The target is ribosome-binding factor A from Leptospira.

Target sequence: MNPIRRRKIEAEAVRTVAMMILSGKVKDPRVHMVSVHRAEISEDGKNMKVFVTAICTDKKKIKVLSGLNSASGLFQATLSGKLGLRITPRMHFLWDEEYIQSLDESLRLTRKPTNTD

Starting nanobody, numbered sequentially along the chain: QVQLVESGGGLVQAGDSLTLSCAASGRTSSILAFGWFRQHPGKEREFVASISRIGGNTYYADSVKGRFTISRDDVKNMVYLQMNSLKPEDTAVYYCAAGVLLRYGGYFSVLYYWGQGTQVTVSS

Co-folded model of the target and the binder:
Amino acid sequence: MNPIRRRKIEAEAVRTVAMMILSGKVKDPRVHMVSVHRAEISEDGKNMKVFVTAICTDKKKIKVLSGLNSASGLFQATLSGKLGLRITPRMHFLWDEEYIQSLDESLRLTRKPTNTD
Amino acid sequence: QVQLVESGGGLVQAGDSLTLSCAASGRTSSILAFGWFRQHPGKEREFVASISRIGGNTYYADSVKGRFTISRDDVKNMVYLQMNSLKPEDTAVYYCAAGVLLRYGGYFSVLYYWGQGTQVTVSS
Repeated sequence: MNPIRRRKIEAEAVRTVAMMILSGKVKDPRVHMVSVHRAEISEDGKNMKVFVTAICTDKKKIKVLSGLNSASGLFQATLSGKLGLRITPRMHFLWDEEYIQSLDESLRLTRKPTNTD
Repeated sequence: QVQLVESGGGLVQAGDSLTLSCAASGRTSSILAFGWFRQHPGKEREFVASISRIGGNTYYADSVKGRFTISRDDVKNMVYLQMNSLKPEDTAVYYCAAGVLLRYGGYFSVLYYWGQGTQVTVSS
């Protein structure tokens, strides 16, 4: 597997999913507030994990992922059309727990204590 | 980090026009696209319009095509929504949004930033 090609496919997947959501091309209202963080394509190119978050309650988290996975065919078709892929990777949407943890750590390290919280 | 502030909402009558504004500040050079969303009472937020920063491509929800126009001023970092021929069903809180491209952990990410919203009310 060519690492440069892998990175290009993964980057384009993030851009494609994000732009489709921002452009209103996904009609399911459960996905309209989703941030797209990264994609990881499998070695054989047949599967792709797409990691996301949103500002929502834990209950809505399940609904958001369900909405994204229900729309996966639309995202997959658009990506393959843009890249001219012969084999369209199946997209699986997952919550990006590591991003939330990493963001919290970055905010603590860069924020100086003040007389407020 | 990007901050968005909406303005221009208010109470109007059916058939009137209204222009919403959104001021973007902070690290605005990383913005990939701007959007307007709205939330009807008791409903989820829905897409209204968006504009890409590069190329200026615009997209609209079917319910607003031909009536609403999104535009931007890159020098002022402003995004506008011109709303013409307003209907009572356009009543909602309107939110400005920006998709910001960031690198995180060796990956590309797109994060959405949101304003606080501005109320638009269209009476019969």

All structures and binding effects described here came from computation, and none was measured.

## Variant 1: G99L

With G99L, the nanobody's predicted hold on the target tightened greatly. Gly99, in CDR3, had only grazed the target's Leu22. Leucine settled against Leu22, Met33, Val34 and Ser35, and the nanobody took up a different pose. Glycine has no side chain to offer this largely hydrophobic patch, so leucine probably helped by filling vacant space, though the new pose may have contributed too. This variant became the parent, the design on which the next mutations were made.

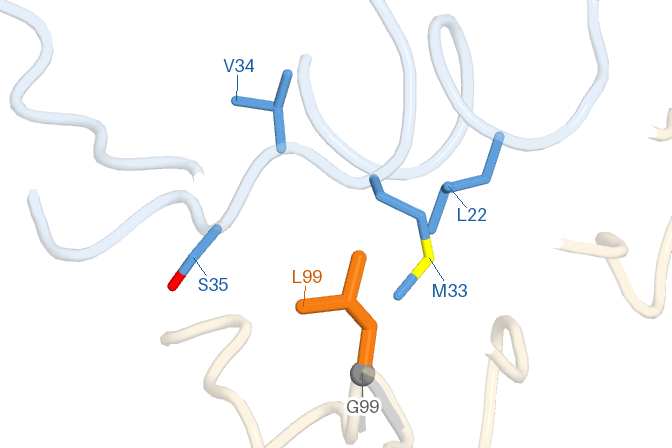
G99L beside the target's Leu22, Met33, Val34 and Ser35, with the old binder laid onto the new pose, the old side chain gray, the new one orange and target residues blue. Throughout, dashed lines are the polar contacts of just the one model drawn; the text goes by what most predictions agree on, which may be fewer bonds.

## Variant 2: F108W

F108W left predicted binding essentially untouched. Phe108, in CDR3, had rested on Ala11, Val14 and Arg15 of a target helix, whereas tryptophan kept only Ala11. The larger ring apparently found no extra surface to use, and the parent stayed as it was.

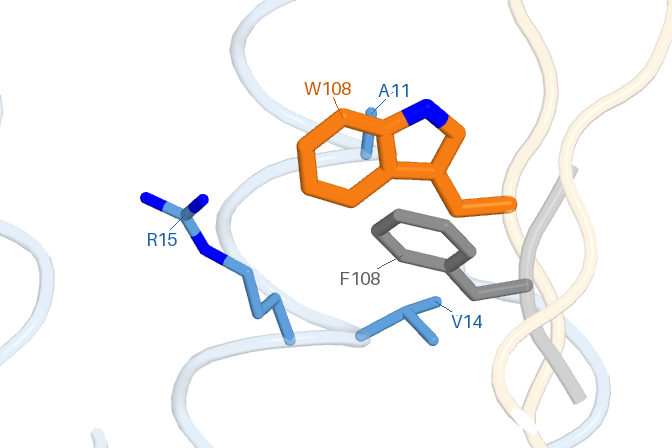
F108W with the target's Ala11, Val14 and Arg15.

## Variant 3: N57Y/F108V

Once N57Y/F108V was introduced, the nanobody was predicted to bind more tightly. In CDR2, Asn57 had skimmed the target's Leu22, Ser23 and Gly24, while tyrosine lay firmly against Ser23 and Gly24. Such small residues leave room for a flat ring to approach closely. In CDR3, Val108 retained the target's Ala11 and Val14 but gave up Arg15.

Elsewhere, the binder's Tyr113 met the target's Arg108, and its Ser52 lost a hydrogen bond to the target's Leu22 backbone. This comparison could not divide the credit between the mutations, and both were carried forward.

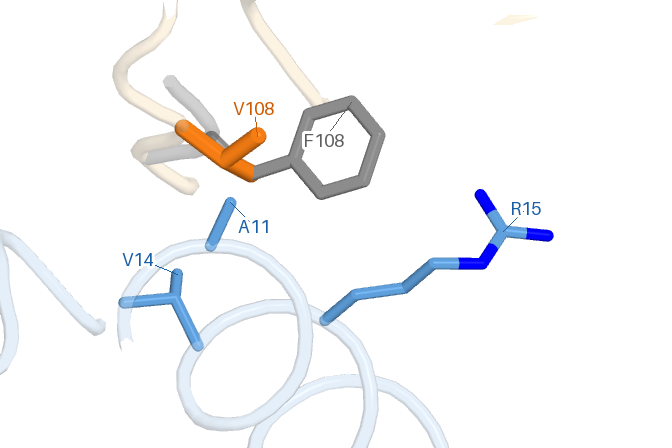
F108V with the target's Ala11, Val14 and Arg15.

## Variant 4: Y112F

The sequence containing Y112F bound about as tightly as the parent in the model. Tyr112, in CDR3, had touched the target's Ser35 and Ile55 and hydrogen-bonded to the Met33 backbone, while its own backbone bonded to the target's Arg108. Phenylalanine lost those bonds but nestled against Met33, Ser35 and Ile55. The ring therefore seemed to matter more than the hydroxyl, although the return of the binder's Ser52 bond to Leu22 may have compensated. Tyr112 was kept.

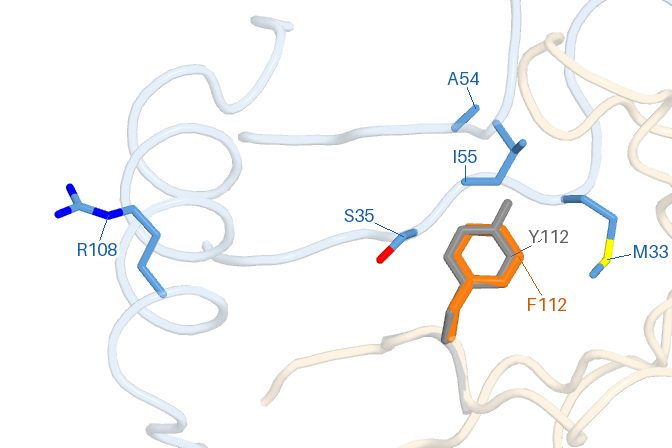
Y112F with the target's Met33, Ser35, Ala54, Ile55 and Arg108.

## Variant 5: L102I/G106R

After L102I/G106R, both in CDR3, predicted binding moved downward. Neither leucine nor isoleucine at 102 made a lasting contact. Gly106 had been just within reach of the target's Arg7, Ala11 and Thr114, and its replacement pressed against Arg7. The pose shifted, and the binder's Tyr107 and Tyr113 lost their contacts, though its Ser52 engaged the target's Leu22. Putting arginine beside arginine, or losing glycine's flexibility, could explain the decline, but L102I could not be excluded. Both mutations were dropped.

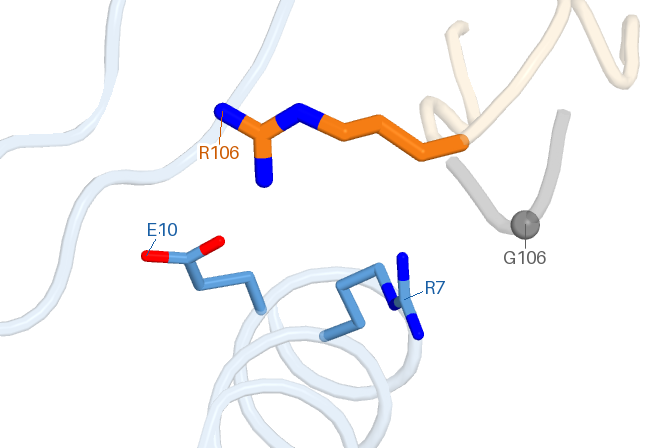
G106R with the target's Arg7 and Glu10.

## Variant 6: G105Q

With G105Q, the modelled grip on the target was about the same. Gly105, in CDR3, had brushed the target's Arg7 and Thr114. Glutamine formed a hydrogen bond to Arg7, but through its backbone, so the added side chain seemed to contribute little. The parent was retained.

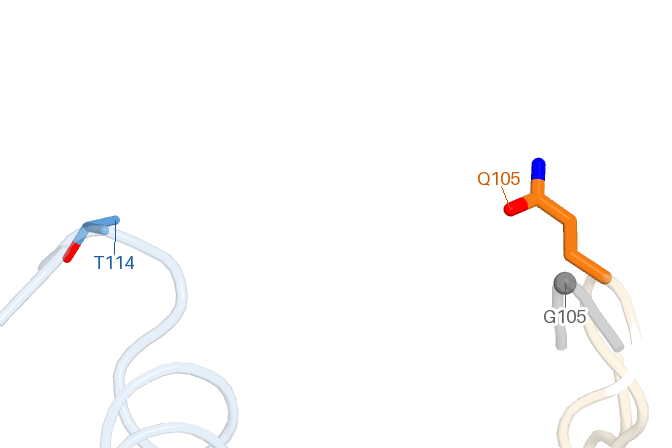
G105Q with the target's Thr114.

## Variant 7: Y104R/Y112D

Y104R/Y112D severely compromised predicted binding. In CDR3, Tyr104 had leaned on the target's Arg111, while arginine found no stable partner. Asp112 hydrogen-bonded to the target's Ser35 and Tyr99, but lost tyrosine's packing against Ser35 and Ile55 and its bonds to Met33 and Arg108. The pose also shifted.

Since phenylalanine had been tolerated at 112, swapping the ring for a charge that is costly to bury was a plausible cause. So was bringing a positive charge toward the target's Arg111. Neither was tested alone, and neither was kept.

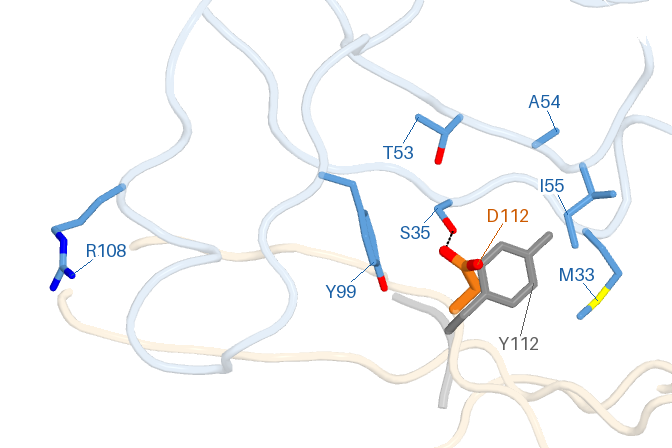
Y112D with the target's Met33, Ser35, Thr53, Ala54, Ile55, Tyr99 and Arg108.

## Variant 8: L32Y

Once L32Y was in place, the nanobody was expected to bind far more loosely. Leu32, in CDR1, had spanned the target's Met19 and Leu22, but tyrosine reached only Met19. The pose shifted and the binder's Phe37, Ser50 and Ile54 lost their previous partners. New contacts, including a salt bridge from the binder's Glu44 to the target's Lys60, did not make up the difference. The long, rigid ring probably fitted this helix less well than leucine, which was kept.

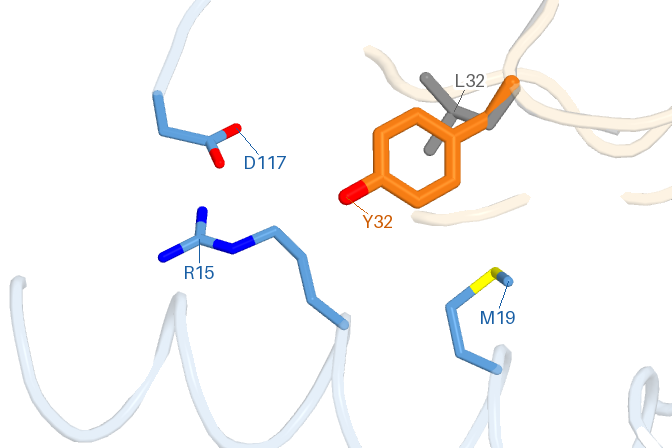
L32Y with the target's Arg15, Met19 and Asp117, with the old binder laid onto the new pose.

## Variant 9: G35R

The sequence containing G35R bound much more weakly in the prediction. Gly35, in CDR1, had made only glancing contact with the target's Met33. Arginine touched Leu22 and hydrogen-bonded to the backbones of the target's Leu22 and His32. However, the pose moved, separating the binder's Leu32, Phe37 and Ser50 from the target's Leu22, Ile55 and Met33, respectively. A bulky, charged side chain probably wedged this hydrophobic region apart at a cost its new bonds could not repay. Gly35 stayed.

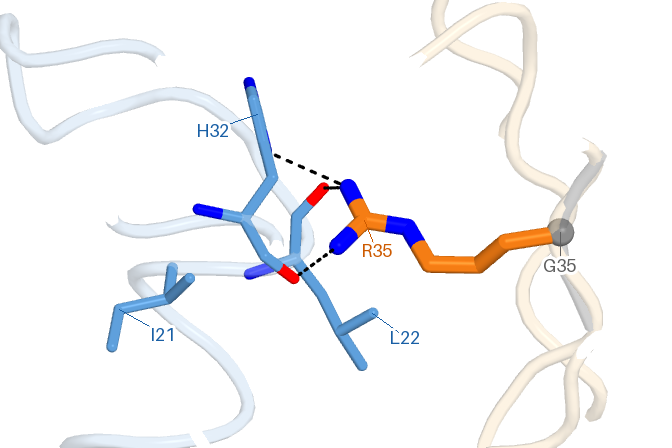
G35R with the target's Ile21, Leu22 and His32, with the old binder laid onto the new pose.

## Variant 10: S52R

Per the model, binding fell sharply after S52R. Serine and arginine at this CDR2 position both made only faint contact with the target's Leu22 and Ser23, so the local contacts explained little. The pose shifted, and the binder's Ile54 and Tyr113 lost their partners, suggesting that the long side chain was hard to accommodate. The mutation was discarded.

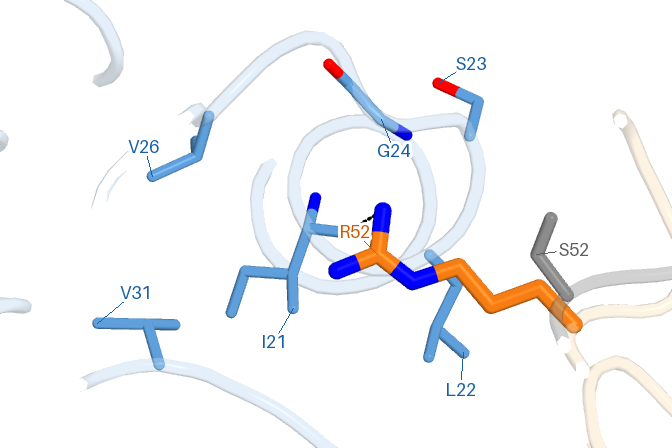
S52R with the target's Ile21, Leu22, Ser23, Gly24, Val26 and Val31.

## Variant 11: I54H/R103L

With I54H/R103L, the predicted hold was largely unchanged. Ile54, in CDR2, had rested on the target's Ser23, which histidine only brushed. Arg103, in CDR3, had touched and hydrogen-bonded to the target's Thr116 while sitting near the like-charged Arg15. Leucine removed both the bond and the charge, and scarcely reached Arg15. Lost contacts and relieved repulsion may have cancelled out, or neither position mattered much. The parent stood.

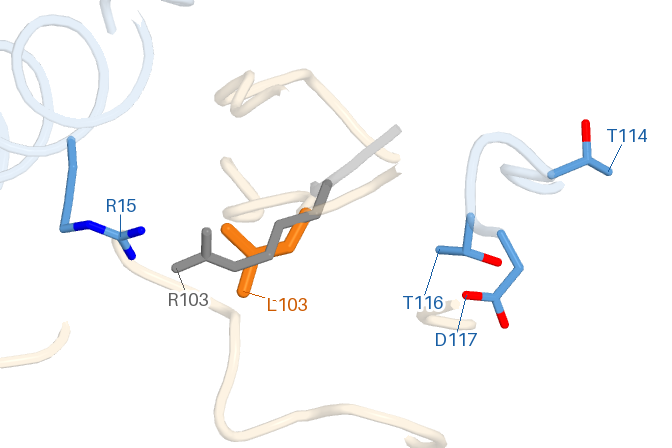
R103L with the target's Arg15, Thr114, Thr116 and Asp117.

## Variant 12: V110T

V110T badly impaired predicted binding. Val110, in CDR3, had sat against the target's Ala18 while its backbone hydrogen-bonded to Ser35 and Val36 on a target strand. Threonine kept Ala18 and the backbone pairing with Val36, and even added a side-chain bond to the Val36 backbone. But the Ser35 bond disappeared, the pose shifted, and the binder's Phe37, Ser50 and Ile54 lost contacts.

Threonine is nearly valine's shape, with a hydroxyl replacing a methyl, so the result suggested that this site needs a nonpolar side chain. Val110 was retained.

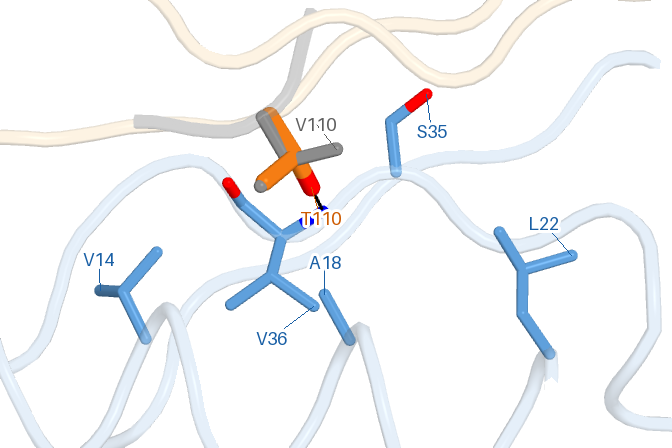
V110T with the target's Val14, Ala18, Leu22, Ser35 and Val36.

## Variant 13: L99I

Once L99I was made, predicted binding became far weaker. Leu99, in CDR3, had fitted against the target's Leu22, Met33, Val34 and Ser35. With isoleucine, the nanobody could not be placed reliably, leaving no new contacts to interpret. The two residues are equally large and similarly hydrophobic, but isoleucine branches closer to the backbone, so shape was the likely problem. Leucine stayed.

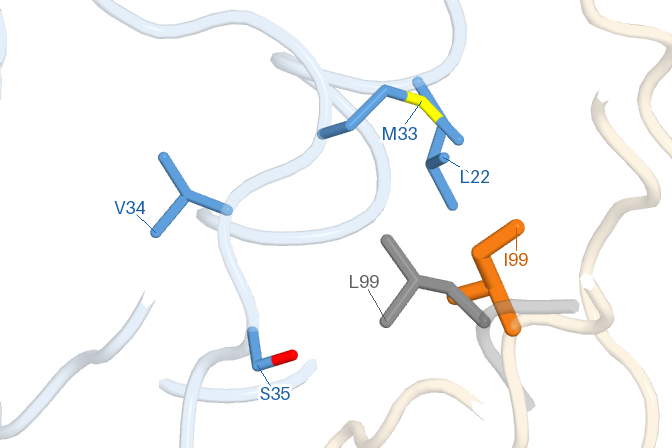
L99I with the target's Leu22, Met33, Val34 and Ser35.

## Variant 14: I54V/V108S

The sequence containing I54V/V108S was computed to bind more loosely. In CDR2, Val54 only skimmed the target's Met19, Leu22 and Ser23, where isoleucine had made firm contact with Ser23. In CDR3, Ser108 still met the target's Ala11 and Val14, but offered these nonpolar residues a polar hydroxyl. The binder's Tyr113 also lost its contact, while its Ser52 regained the bond to Leu22. Reduced hydrophobic burial could account for the decline, though neither mutation could be singled out. Both were dropped.

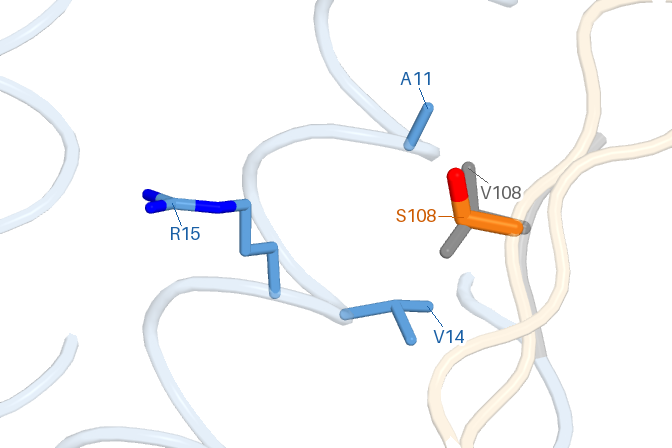
V108S with the target's Ala11, Val14 and Arg15.

## Variant 15: Y59M

After Y59M, predicted binding moved upward. Tyrosine and methionine at this CDR2 position both lay against the target's His32, and the binder's Ile54 actually lost its contact with Ser23, so the contacts did not explain the gain. A slimmer, more flexible side chain may simply have suited that target loop better. This variant became the new parent.

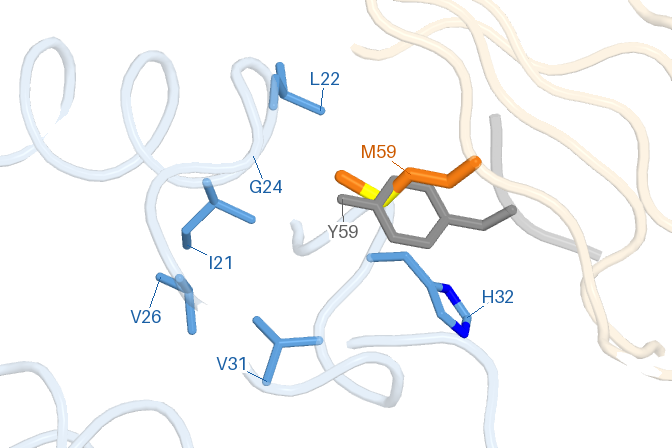
Y59M with the target's Ile21, Leu22, Gly24, Val26, Val31 and His32.

## Variant 16: S109R

With S109R, the modelled hold on the target loosened. Ser109, in CDR3, had tucked against the target's His37 and hydrogen-bonded to its backbone. Arginine lost that bond and only grazed Val14, Val36 and His37. Serine's short side chain probably puts its hydroxyl just where the strand can use it, a geometry arginine could not reproduce. Ser109 was kept.

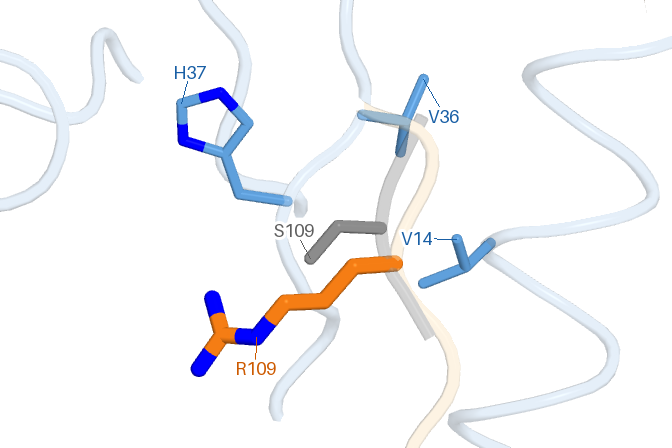
S109R with the target's Val14, Val36 and His37.

## Variant 17: L32Y/L99I

L32Y/L99I heavily compromised predicted binding. In the parent, Leu32 of CDR1 covered the target's Met19 and Leu22, and Leu99 of CDR3 covered Leu22, Met33 and Ser35. The variant yielded no trustworthy pose. Each mutation had been very damaging alone in the previous parent, and combining them in one carrying Met59 brought no rescue. Both leucines were retained.

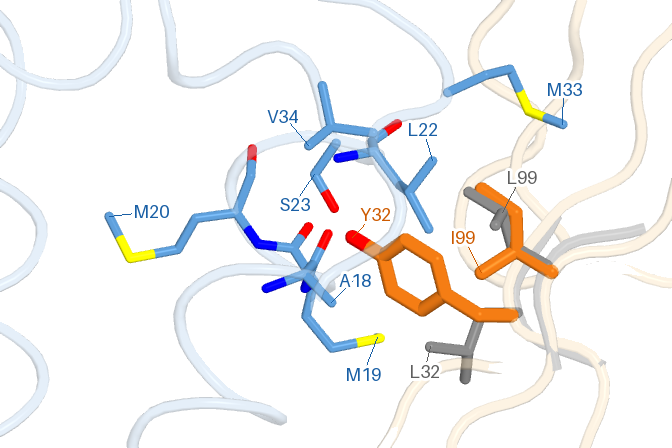
L32Y/L99I laid onto the earlier design's pose, with the target's Ala18, Met19, Met20, Leu22, Ser23, Met33 and Val34.

## Variant 18: Y57S

Once Y57S was introduced, the nanobody was predicted to bind much more loosely. Tyr57, in CDR2, had covered the target's Ser23 and Gly24, whereas serine hardly reached Leu22 and Ser23, much like the original asparagine. This single mutation supported a real role for the ring and suggested that N57Y had contributed to the gain in variant 3. Tyr57 stayed.

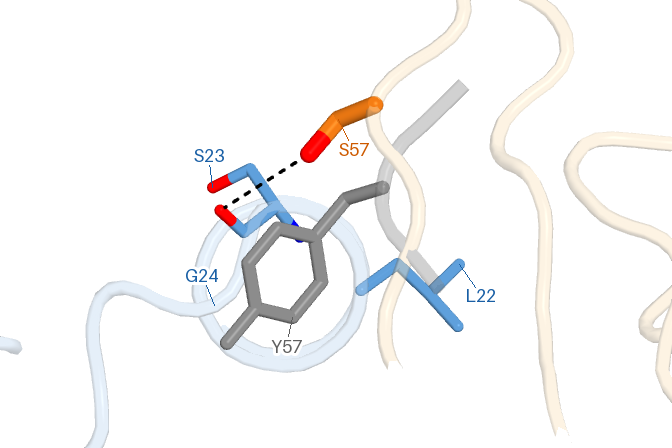
Y57S with the target's Leu22, Ser23 and Gly24.

## What the predictions favor

The best design was variant 15, carrying N57Y/Y59M/G99L/F108V. It was predicted to bind far better than the starting nanobody, with a confidently modelled interface.

Final sequence: QVQLVESGGGLVQAGDSLTLSCAASGRTSSILAFGWFRQHPGKEREFVASISRIGGYTMYADSVKGRFTISRDDVKNMVYLQMNSLKPEDTAVYYCAALVLLRYGGYVSVLYYWGQGTQVTVSS

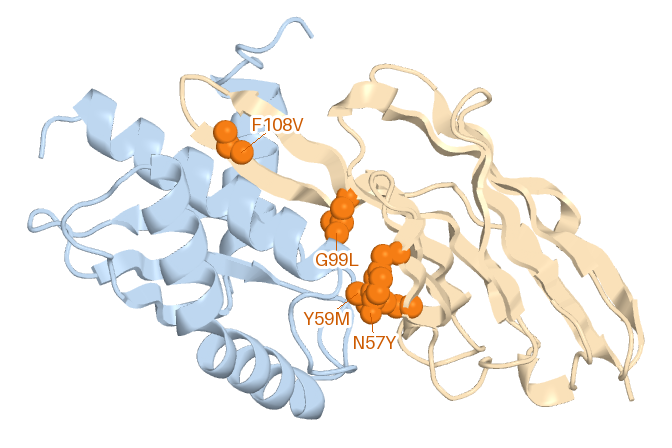
The whole final complex, with the target pale blue, the binder pale orange and side chains that differ from the start shown as orange spheres.

Above all, the predictions favored a closely fitted hydrophobic surface over the target's Ala18, Met19, Leu22 and Met33. The binder supplied it with leucines at 32 and 99 and valine at 110, where even isoleucine at 99 or threonine at 110 was poorly tolerated. Along the neighboring target strand, the preferred arrangement was backbone bonding from the binder's Val110 to Ser35 and Val36, with its small, polar Ser109 bonding to His37.

Around that core, the modelled target preferred tyrosine at binder position 57 over its Ser23 and Gly24, and methionine at 59 against its His32. Either tyrosine or phenylalanine served at 112, near the target's Ile55, and a nonpolar residue such as valine appeared sufficient at 108, facing Ala11 and Val14.

The predictions argued against extra bulk at binder positions 32, 35 and 52, and against trading fitted nonpolar contacts for polar ones, even when new hydrogen bonds formed. Every variant that introduced an arginine fared worse, although some carried another mutation too. On this target, preserving the close fit of the core appeared to matter more than adding bonds.